The target was an archaeal DUF2797 domain-containing protein, modelled with this sequence: MYDEPSVPEIQIDKLQEFLEDTVQIKTENRKNIQKNSSIDYAEKLATCRVLNPYKPFFIHNPTKEEINFERKNFEDTNATKNIVMYDGFELQKVFSQMIPESESNSDIFHIIFTNKLVCTFDTNDYRYHGRAVIASNPSIISTTGIIEAPAKPKQYYFELISNIQRGLNLEAIKQKYKGQYLEYHDKLLSKVVRGYVFQALFYYCTGEPFCDDINCMLFNAHWQKDLLHSQVENGRLCDKHHIVLKKIIED

The starting binder was a 124-residue nanobody: EVQLVESGGGLVQPGGSLRLSCAASGFTSQVLLMSWVRQAPGKGLEWVAVIFANPGEIDYVDSVKGRFTISRDNAKKSLYLQMNSLRAEDTAVYYCARLEMITEGGVPKYVYVRGQGTLVTVSS

In silico complex, binder last:
Amino acid sequence: MYDEPSVPEIQIDKLQEFLEDTVQIKTENRKNIQKNSSIDYAEKLATCRVLNPYKPFFIHNPTKEEINFERKNFEDTNATKNIVMYDGFELQKVFSQMIPESESNSDIFHIIFTNKLVCTFDTNDYRYHGRAVIASNPSIISTTGIIEAPAKPKQYYFELISNIQRGLNLEAIKQKYKGQYLEYHDKLLSKVVRGYVFQALFYYCTGEPFCDDINCMLFNAHWQKDLLHSQVENGRLCDKHHIVLKKIIED
Amino acid sequence: EVQLVESGGGLVQPGGSLRLSCAASGFTSQVLLMSWVRQAPGKGLEWVAVIFANPGEIDYVDSVKGRFTISRDNAKKSLYLQMNSLRAEDTAVYYCARLEMITEGGVPKYVYVRGQGTLVTVSS
């Protein structure tokens, strides 16, 4: 697993202990994926940007500003938020190039934590959607995607709009809705990431990352309320997926 | 910056129908929600219908449920409001609005954008 130092709330060492105890697999924690290679990937990362969220991905020539942003973001371990939109599959391709070729096979599963906002284009509604996880090998788990992609309570947005129109700050709204959504540097992230690691693992082992049961930690939550219920309050597999986990362990 | 332009307003008799359209231009950001809001003569703004961009859930104010339908065409950057069984109390200026998130100097910022409005008059 590749850490994201700007989000210490992942607690990657505790996550490793949890996985080794529950799945009984050998895991290795690593530094951030961009530290895994001496090559400067800033230009390639800048080409992954989504410039128009209402069109399929297209390759652009990155500006100096875009390339410099990627270099600064690589060097800044204090940067937690990154709301620049990245195509999740193009980003996954660039991250794959950072993995040693000796480890680029189906026998080694790579999970990459990032603060980059990953997005996928959906031809059904013809727009990009923010994502918490890109389930593949390597899999990507986006801490910014966990915070920003699932919707906050409906009333939060109505009050937010009212405060914007009146020039008011956000602190009163944050206090009113505290505990109803994940914030940046939320301590609950250490528990939430377990669910996303399991979604990635189940995709790698079975081809199916999600469950339709809201009480299962594999539930594909689109609301912060449902995310907190499935991955924090319950924080466990349903009976069906518990059986599937036992089969994964036997292999 | 996004610009929103409404159209399709007009005079209609009670029980009649209108379809409002909203065209958006200048996309640079992540949309969080799209909505129709209205302002009746001498009153404040009232939200009418909303689409939450993620997960795409739709909601209406109780007074228009079953009569109004919000829809979108993301490929055309358009938002619609189909208004059926119109009543005198539906008389208002109707505004297209959206809540967006932008990056300003590496910091996320919420932006609320509203169009100029289109007048709907429901009268005998």
């Amino acid at each position: 697993m590749y850490d994201e130092p700007s989000v210490p709330e992942i607690q990657i060492d505790k996550l490793q202990e949890f996985l080794e105890d529950t799945v009984q697999i050998k895991t290795e924690n690593r530094k951030n994926i961009q530290k895994n290679s001496s090559i400067d990937y800033a230009e390639k990362l800048a080409t992954c940007r989504v410039l128009n969220p209402y069109k399929p991905f297209f390759i652009h020539n990155p500006t100096k500003e875009e390339i410099n942003f990627e270099r600064k973001n690589f060097e800044d371990t204090n940067a937690t938020k990154n709301i620049v939109m990245y195509d999740g599959f193009e980003l996954q391709k660039v991250f794959s190039q950072m993995i040693p070729e000796s480890e680029s096979n189906s026998d080694i599963f790579h999970i990459i934590f990032t603060n980059k906002l990953v997005c996928t284009f959906d031809t059904n509604d013809y727009r990009y959607h923010g994502r918490a996880v890109i389930a593949s090998n390597p899999s990507i788990i986006s801490t910014t995607g966990i915070i920003e992609a699932p919707a906050k309570p409906k009333q939060y947005y109505f009050e937010l709009i009212s405060n914007i129109q009146r020039g008011l700050n956000l602190e009163a709204i944050k206090q009113k809705y505290k505990g109803q959504y994940l914030e940046y540097h939320d301590k609950l992230l250490s528990k939430v990431v377990r669910g996303y690691v399991f979604q990635a693992l189940f995709y790698y082992c079975t081809g199916e990352p999600f469950c339709d049961d809201i009480n299962c930690m594999l539930f594909n939550a689109h609301w912060q309320k449902d995310l907190l219920h499935s991955q924090v309050e319950n924080g466990r597999l349903c009976d069906k997926h518990h059986i599937v986990l036992k089969k994964i362990i036997e292999d | 910056e996004v610009q929103l332009v409404e159209s399709g307003g007009g005079l209609v008799q009670p029980g009649g129908s209108l379809r409002l359209s909203c065209a958006a231009s200048g996309f640079t950001s992540q949309v969080l929600l799209m909505s129709w809001v209205r302002q009746a003569p001498g009153k404040g703004l009232e939200w009418v219908a909303v689409i939450f961009a993620n997960p795409g859930e739709i909601d209406y104010v109780d007074s228009v449920k079953g009569r109004f339908t919000i829809s979108r065409d993301n490929a055309k950057k358009s938002l619609y409001l189909q208004m059926n069984s119109l009543r005198a109390e539906d008389t208002a200026v109707y505004y297209c609005a959206r809540l967006e998130m932008i990056t300003e100097g590496g910091v996320p910022k919420y932006v609320y954008v509203r169009g100029q409005g289109t007048l709907v008059t429901v009268s005998s």

The site combined a helical stretch of the target, bearing K154, Y157, F158, I161 and Q165, with loop residues such as Y54, I83 and W223 and the strand residue R127. The nanobody engaged it through all three binding loops (CDR1, CDR2 and CDR3) and part of its framework. Numbering here runs sequentially along each chain and follows no antibody scheme. Every structure and binding outcome was computed rather than measured. Each variant was built on, and compared with, the best design so far, called the current lead.

The first substitution, A53→P, altered a CDR2 residue whose backbone hydrogen-bonded to target R127. For this variant, the model expected binding to hold. Proline kept the bond, which suggested that the backbone could accommodate its rigid ring. The starting design remained the current lead.

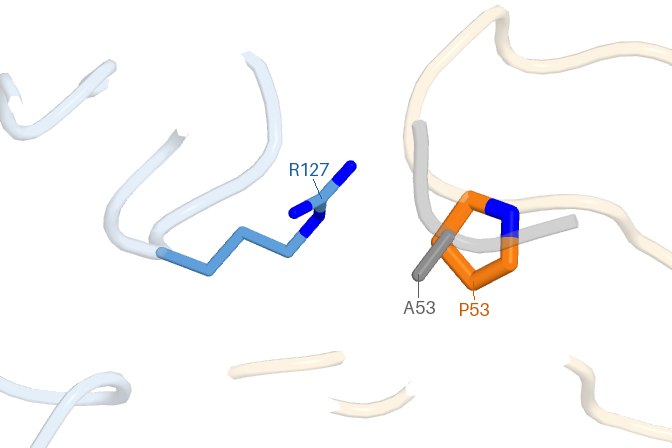
A53→P is shown beside target R127, with the old side chain gray, the new one orange and the target blue. Throughout, dashed lines are the polar contacts of just the one model drawn; the text counts only contacts that most of the models share.

In CDR1, L32→D replaced a leucine that only grazed target Y157. Here the substitution lowered predicted binding sharply. The nanobody could not be placed reliably, so no new contacts could explain the loss. A charge may have been costly where leucine had supported the loop.

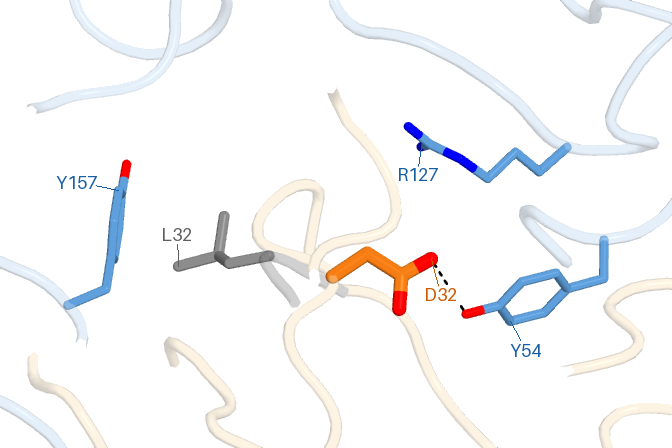
L32→D is shown with target Y54, R127 and Y157.

P55→G removed a CDR2 proline that rested against target H222 and W223. The computed call was no real difference. Glycine made only glancing contact with target R127, so the proline's packing appeared dispensable. The current lead stood.

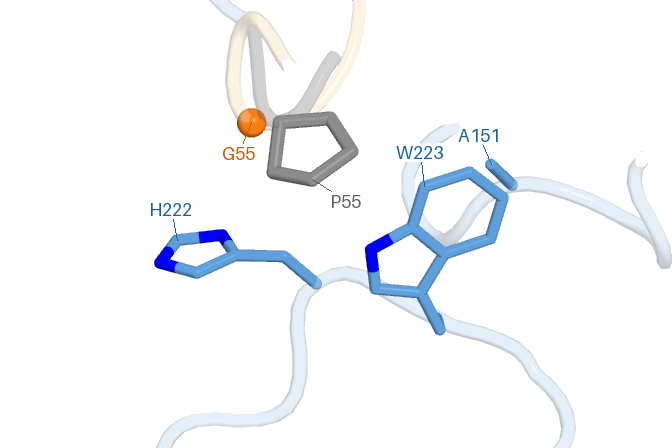
P55→G is shown with target A151, H222 and W223.

F52→L + Y112→F changed two aromatic residues. In CDR2, F52 sat among target K154, Y157, F158 and W223, while in CDR3, Y112 lay against target I161 and Q165. The variant was dropped, as it was predicted to bind worse. Both L52 and framework W47 lacked contact with target F158, although binder D59 gained it. F112 exchanged target Q165 for I164. Losing either the ring at 52 or the hydroxyl at 112 could have been responsible.

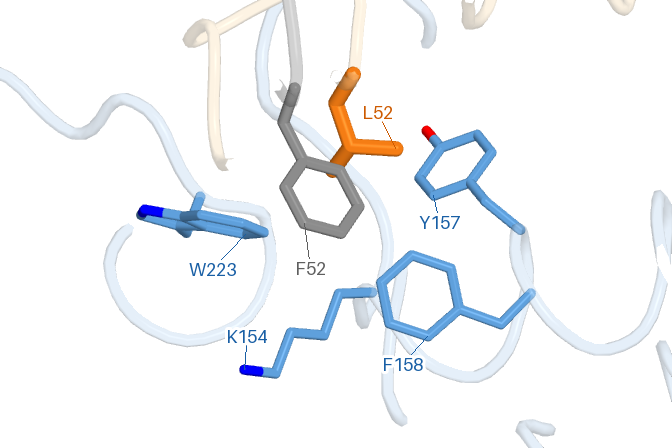
F52→L is shown among target K154, Y157, F158 and W223.

N54→D + P55→A altered neighbours in CDR2: an asparagine hydrogen-bonded to the backbone of target A149, and the proline against target H222 and W223. In the prediction, this variant performed on par with the current lead and was set aside. D54 formed a salt bridge with target R127, and A55 still touched target W223. One polar contact had plausibly made up for another.

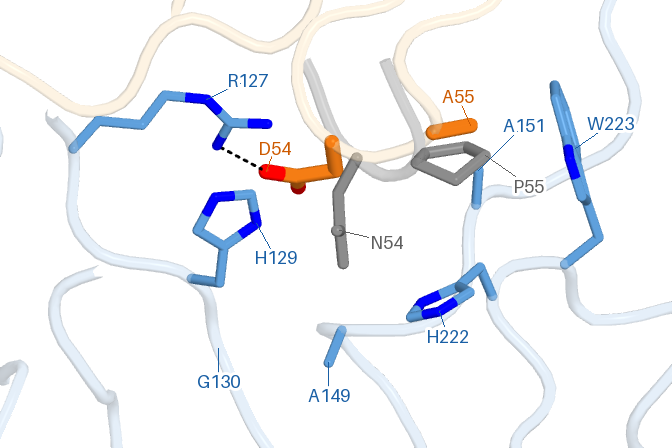
N54→D + P55→A is shown with target residues including R127, A149, H222 and W223.

S29→G + P55→A paired the same proline replacement with a change to a CDR1 serine that just brushed target P53. With this pair in place, the current lead was outperformed in predicted binding, and both substitutions were carried forward. G29 remained peripheral and A55 retained target W223. Elsewhere, binder V31 settled against target R127, and binder T103 gained packing and a hydrogen bond with target V84. Small loop adjustments may have improved the fit, but neither substitution was tested alone.

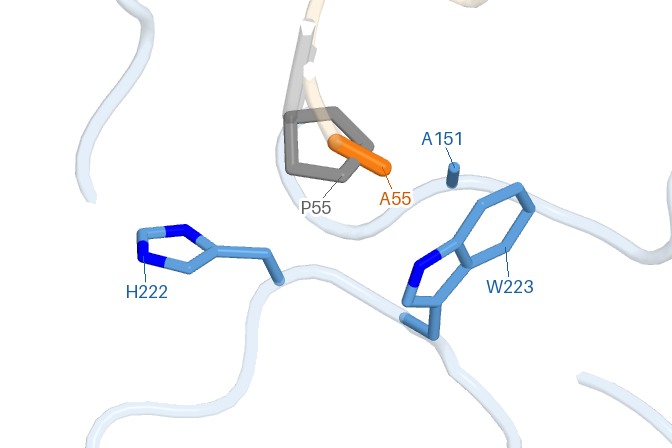
P55→A is shown with target A151, H222 and W223.

G29→V + F52→Q replaced the new glycine at the edge of target P53 and the phenylalanine among target K154, Y157, F158 and W223. For this pair, the model expected binding to fall steeply, and it found no dependable bound arrangement. Polar glutamine probably suited those aromatic surroundings poorly, consistent with the earlier leucine variant, though valine might also have strained CDR1.

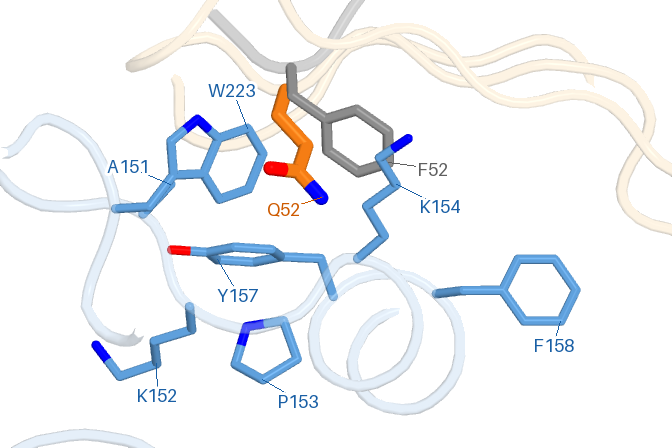
F52→Q is shown with target residues including K154, Y157, F158 and W223.

N54→E + M101→L changed the asparagine bonded to the backbone of target A149 and a CDR3 methionine lying against target I83 and E148. Here the substitutions kept modelled binding steady and were not retained. E54 touched target A149 and hydrogen-bonded to target H222, whereas L101 scarcely reached the methionine's partners. Binder V31, R98 and T103 also lost contacts, so gains and losses may have cancelled.

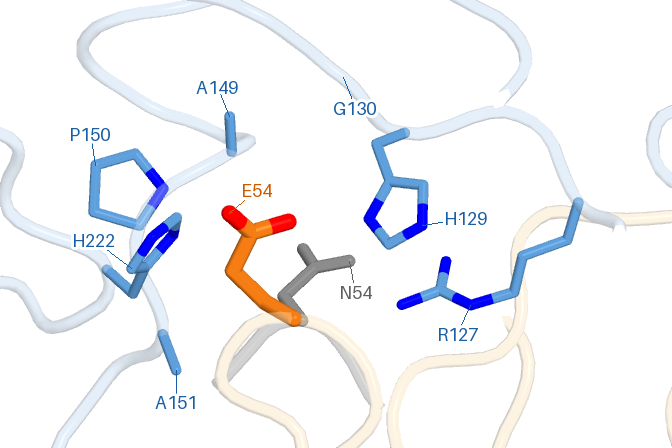
N54→E is shown with target residues including R127, A149 and H222.

P108→K replaced a CDR3 proline that leaned on target K81 and I83. The call was better predicted binding, and the variant became the current lead. Lysine kept the contact with target I83 and formed a salt bridge with target E148, which probably outweighed its nearness to the like-charged target K152. Farther away, the backbones of binder G29 and V31 gained hydrogen bonds to target Y54, while binder M101 and T103 released target E148 and V84, respectively. Lysine can serve such a mixed surface because its hydrocarbon stem packs while its tip pairs with an acid.

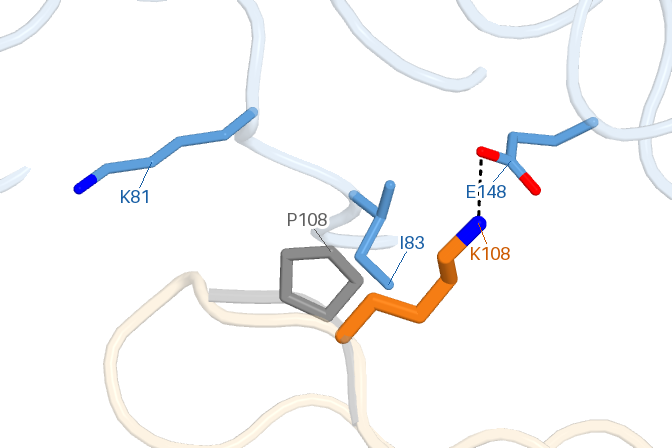
P108→K is shown with target K81, I83 and E148.

Also in CDR3, E100→S + Y110→F altered a glutamate hydrogen-bonded to target Y54 and a tyrosine resting on target L160. This variant was discarded, with weaker binding predicted. S100 made no stable target contact, and binder G29 lost its own bond to target Y54. F110 kept target L160 and added L170. Serine's short reach was a plausible cause, although the pairing left that uncertain.

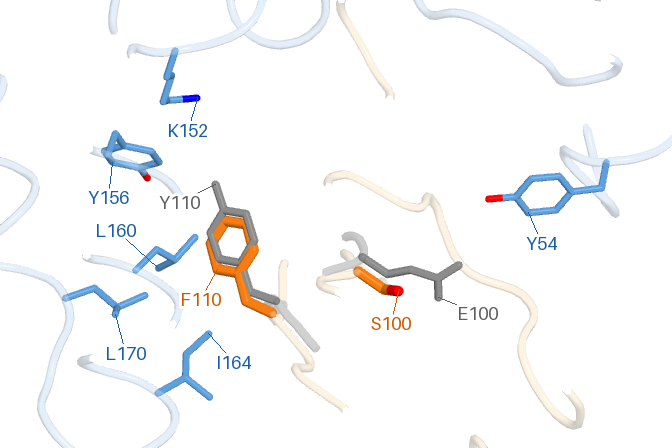
E100→S + Y110→F is shown with target residues including Y54, L160 and L170.

F27→Y + Y112→I changed a CDR1 phenylalanine that by then only skimmed target Y54, and the tyrosine against target I161 and Q165. In the model, this variant performed far worse than the current lead. Y27 packed against target Y54, and I112 touched target I161, I164 and Q165, so the local contacts did not explain the drop. Losses at binder G29, V31 and N74 hinted at a wider shift in fit.

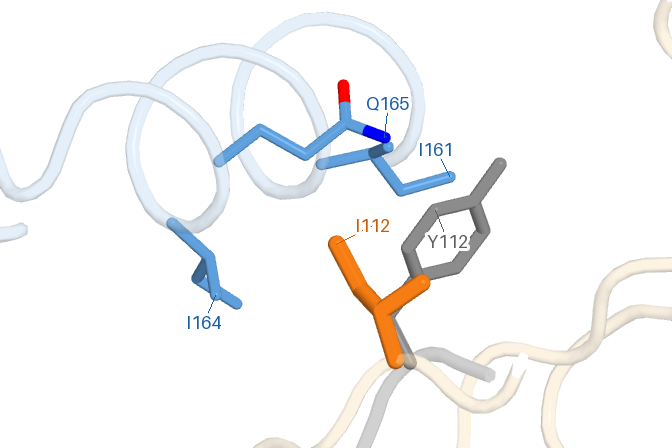
Y112→I is shown with target I161, I164 and Q165.

E100→R reversed the charge of the glutamate bonded to target Y54. After this substitution, the current lead was still expected to be the better binder. Arginine found no lasting partner on the target, and binder G29 and V31 lost their backbone bonds to target Y54, despite new packing elsewhere. Together with the serine variant, this suggested that glutamate helped organize the hydrogen bonds around that target tyrosine.

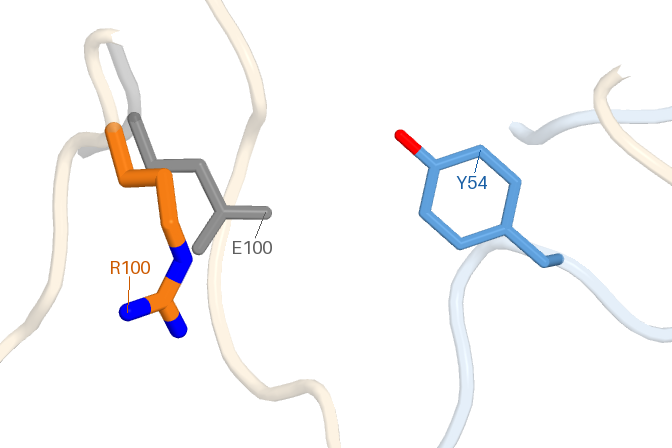
E100→R is shown with target Y54.

Y112→V changed only the tyrosine lying on target I161 and Q165. For this variant, the model expected a large fall in binding. Valine touched target I161 and I164 but no longer Q165. Since isoleucine had kept that contact in a variant that also fared badly, its loss seemed an incomplete explanation. A compact, branched side chain probably could not reproduce the fit of tyrosine's broad ring and polar tip against the helix.

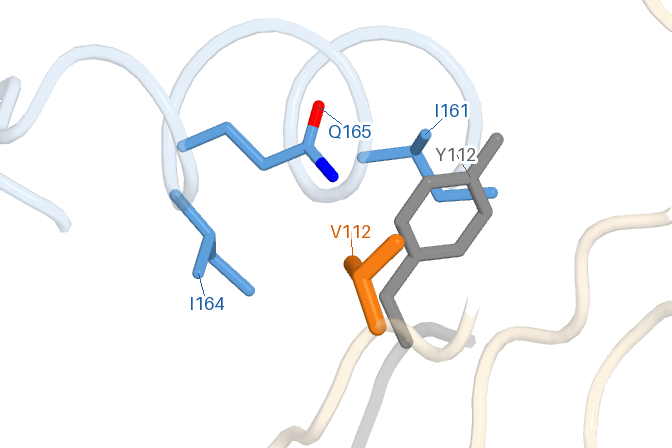
Y112→V is shown with target I161, I164 and Q165.

T103→Y + K108→Y replaced two CDR3 residues touching target I83. The threonine also hydrogen-bonded to its backbone, and the lysine paired with target E148. The variant was predicted to bind worse and was dropped. Both tyrosines lay against target V84, and Y108 kept target I83, but the hydrogen bond and salt bridge were gone. Aromatic bulk apparently did not repay those polar losses, though the cost of each substitution was not separated.

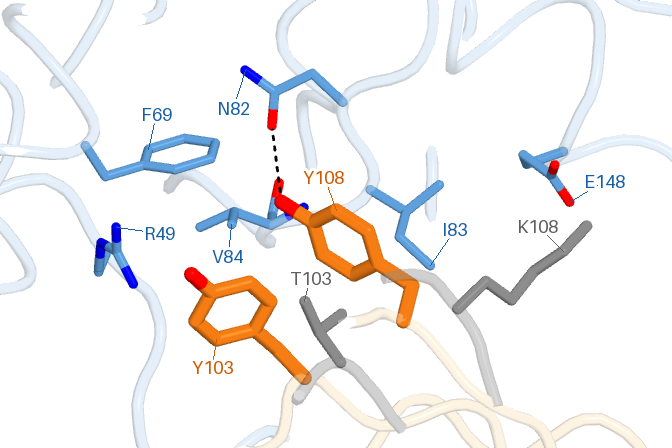
T103→Y + K108→Y is shown with target residues including I83, V84 and E148.

The best design overall carried S29→G + P55→A + P108→K. It had a confidently modelled interface and was predicted to bind far better than the starting nanobody.

Its sequence was: EVQLVESGGGLVQPGGSLRLSCAASGFTGQVLLMSWVRQAPGKGLEWVAVIFANAGEIDYVDSVKGRFTISRDNAKKSLYLQMNSLRAEDTAVYYCARLEMITEGGVKKYVYVRGQGTLVTVSS

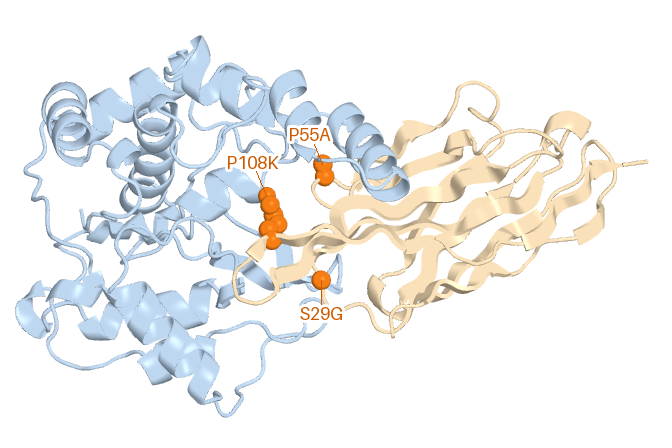
The whole final complex is shown with the target pale blue, the binder pale orange and the side chains that differ from the start as orange spheres.

Against the target's helical face, the predictions favored aromatic side chains: tyrosine at binder position 112 on target I161 and Q165 and, judging from paired substitutions only, phenylalanine at 52 among target K154, Y157, F158 and W223. Around these, they favored lysine at 108 to pair with target E148, and glutamate at 100 to join the CDR1 backbone in bonding to target Y54. Glycine at 29 and alanine at 55 were favored as a pair. The best design also kept binder T103 bonded to the backbone of target I83, along with untested salt bridges from binder E57 and D59 to target K154 and from binder R72 to target D125.

Binder positions 53 to 55 tolerated the substitutions tried. The predictions argued against aspartate at 32, arginine at 100 and small branched side chains at 112, and, less directly, against removing the ring at 52 or trading the polar contacts at 103 and 108 for bulk.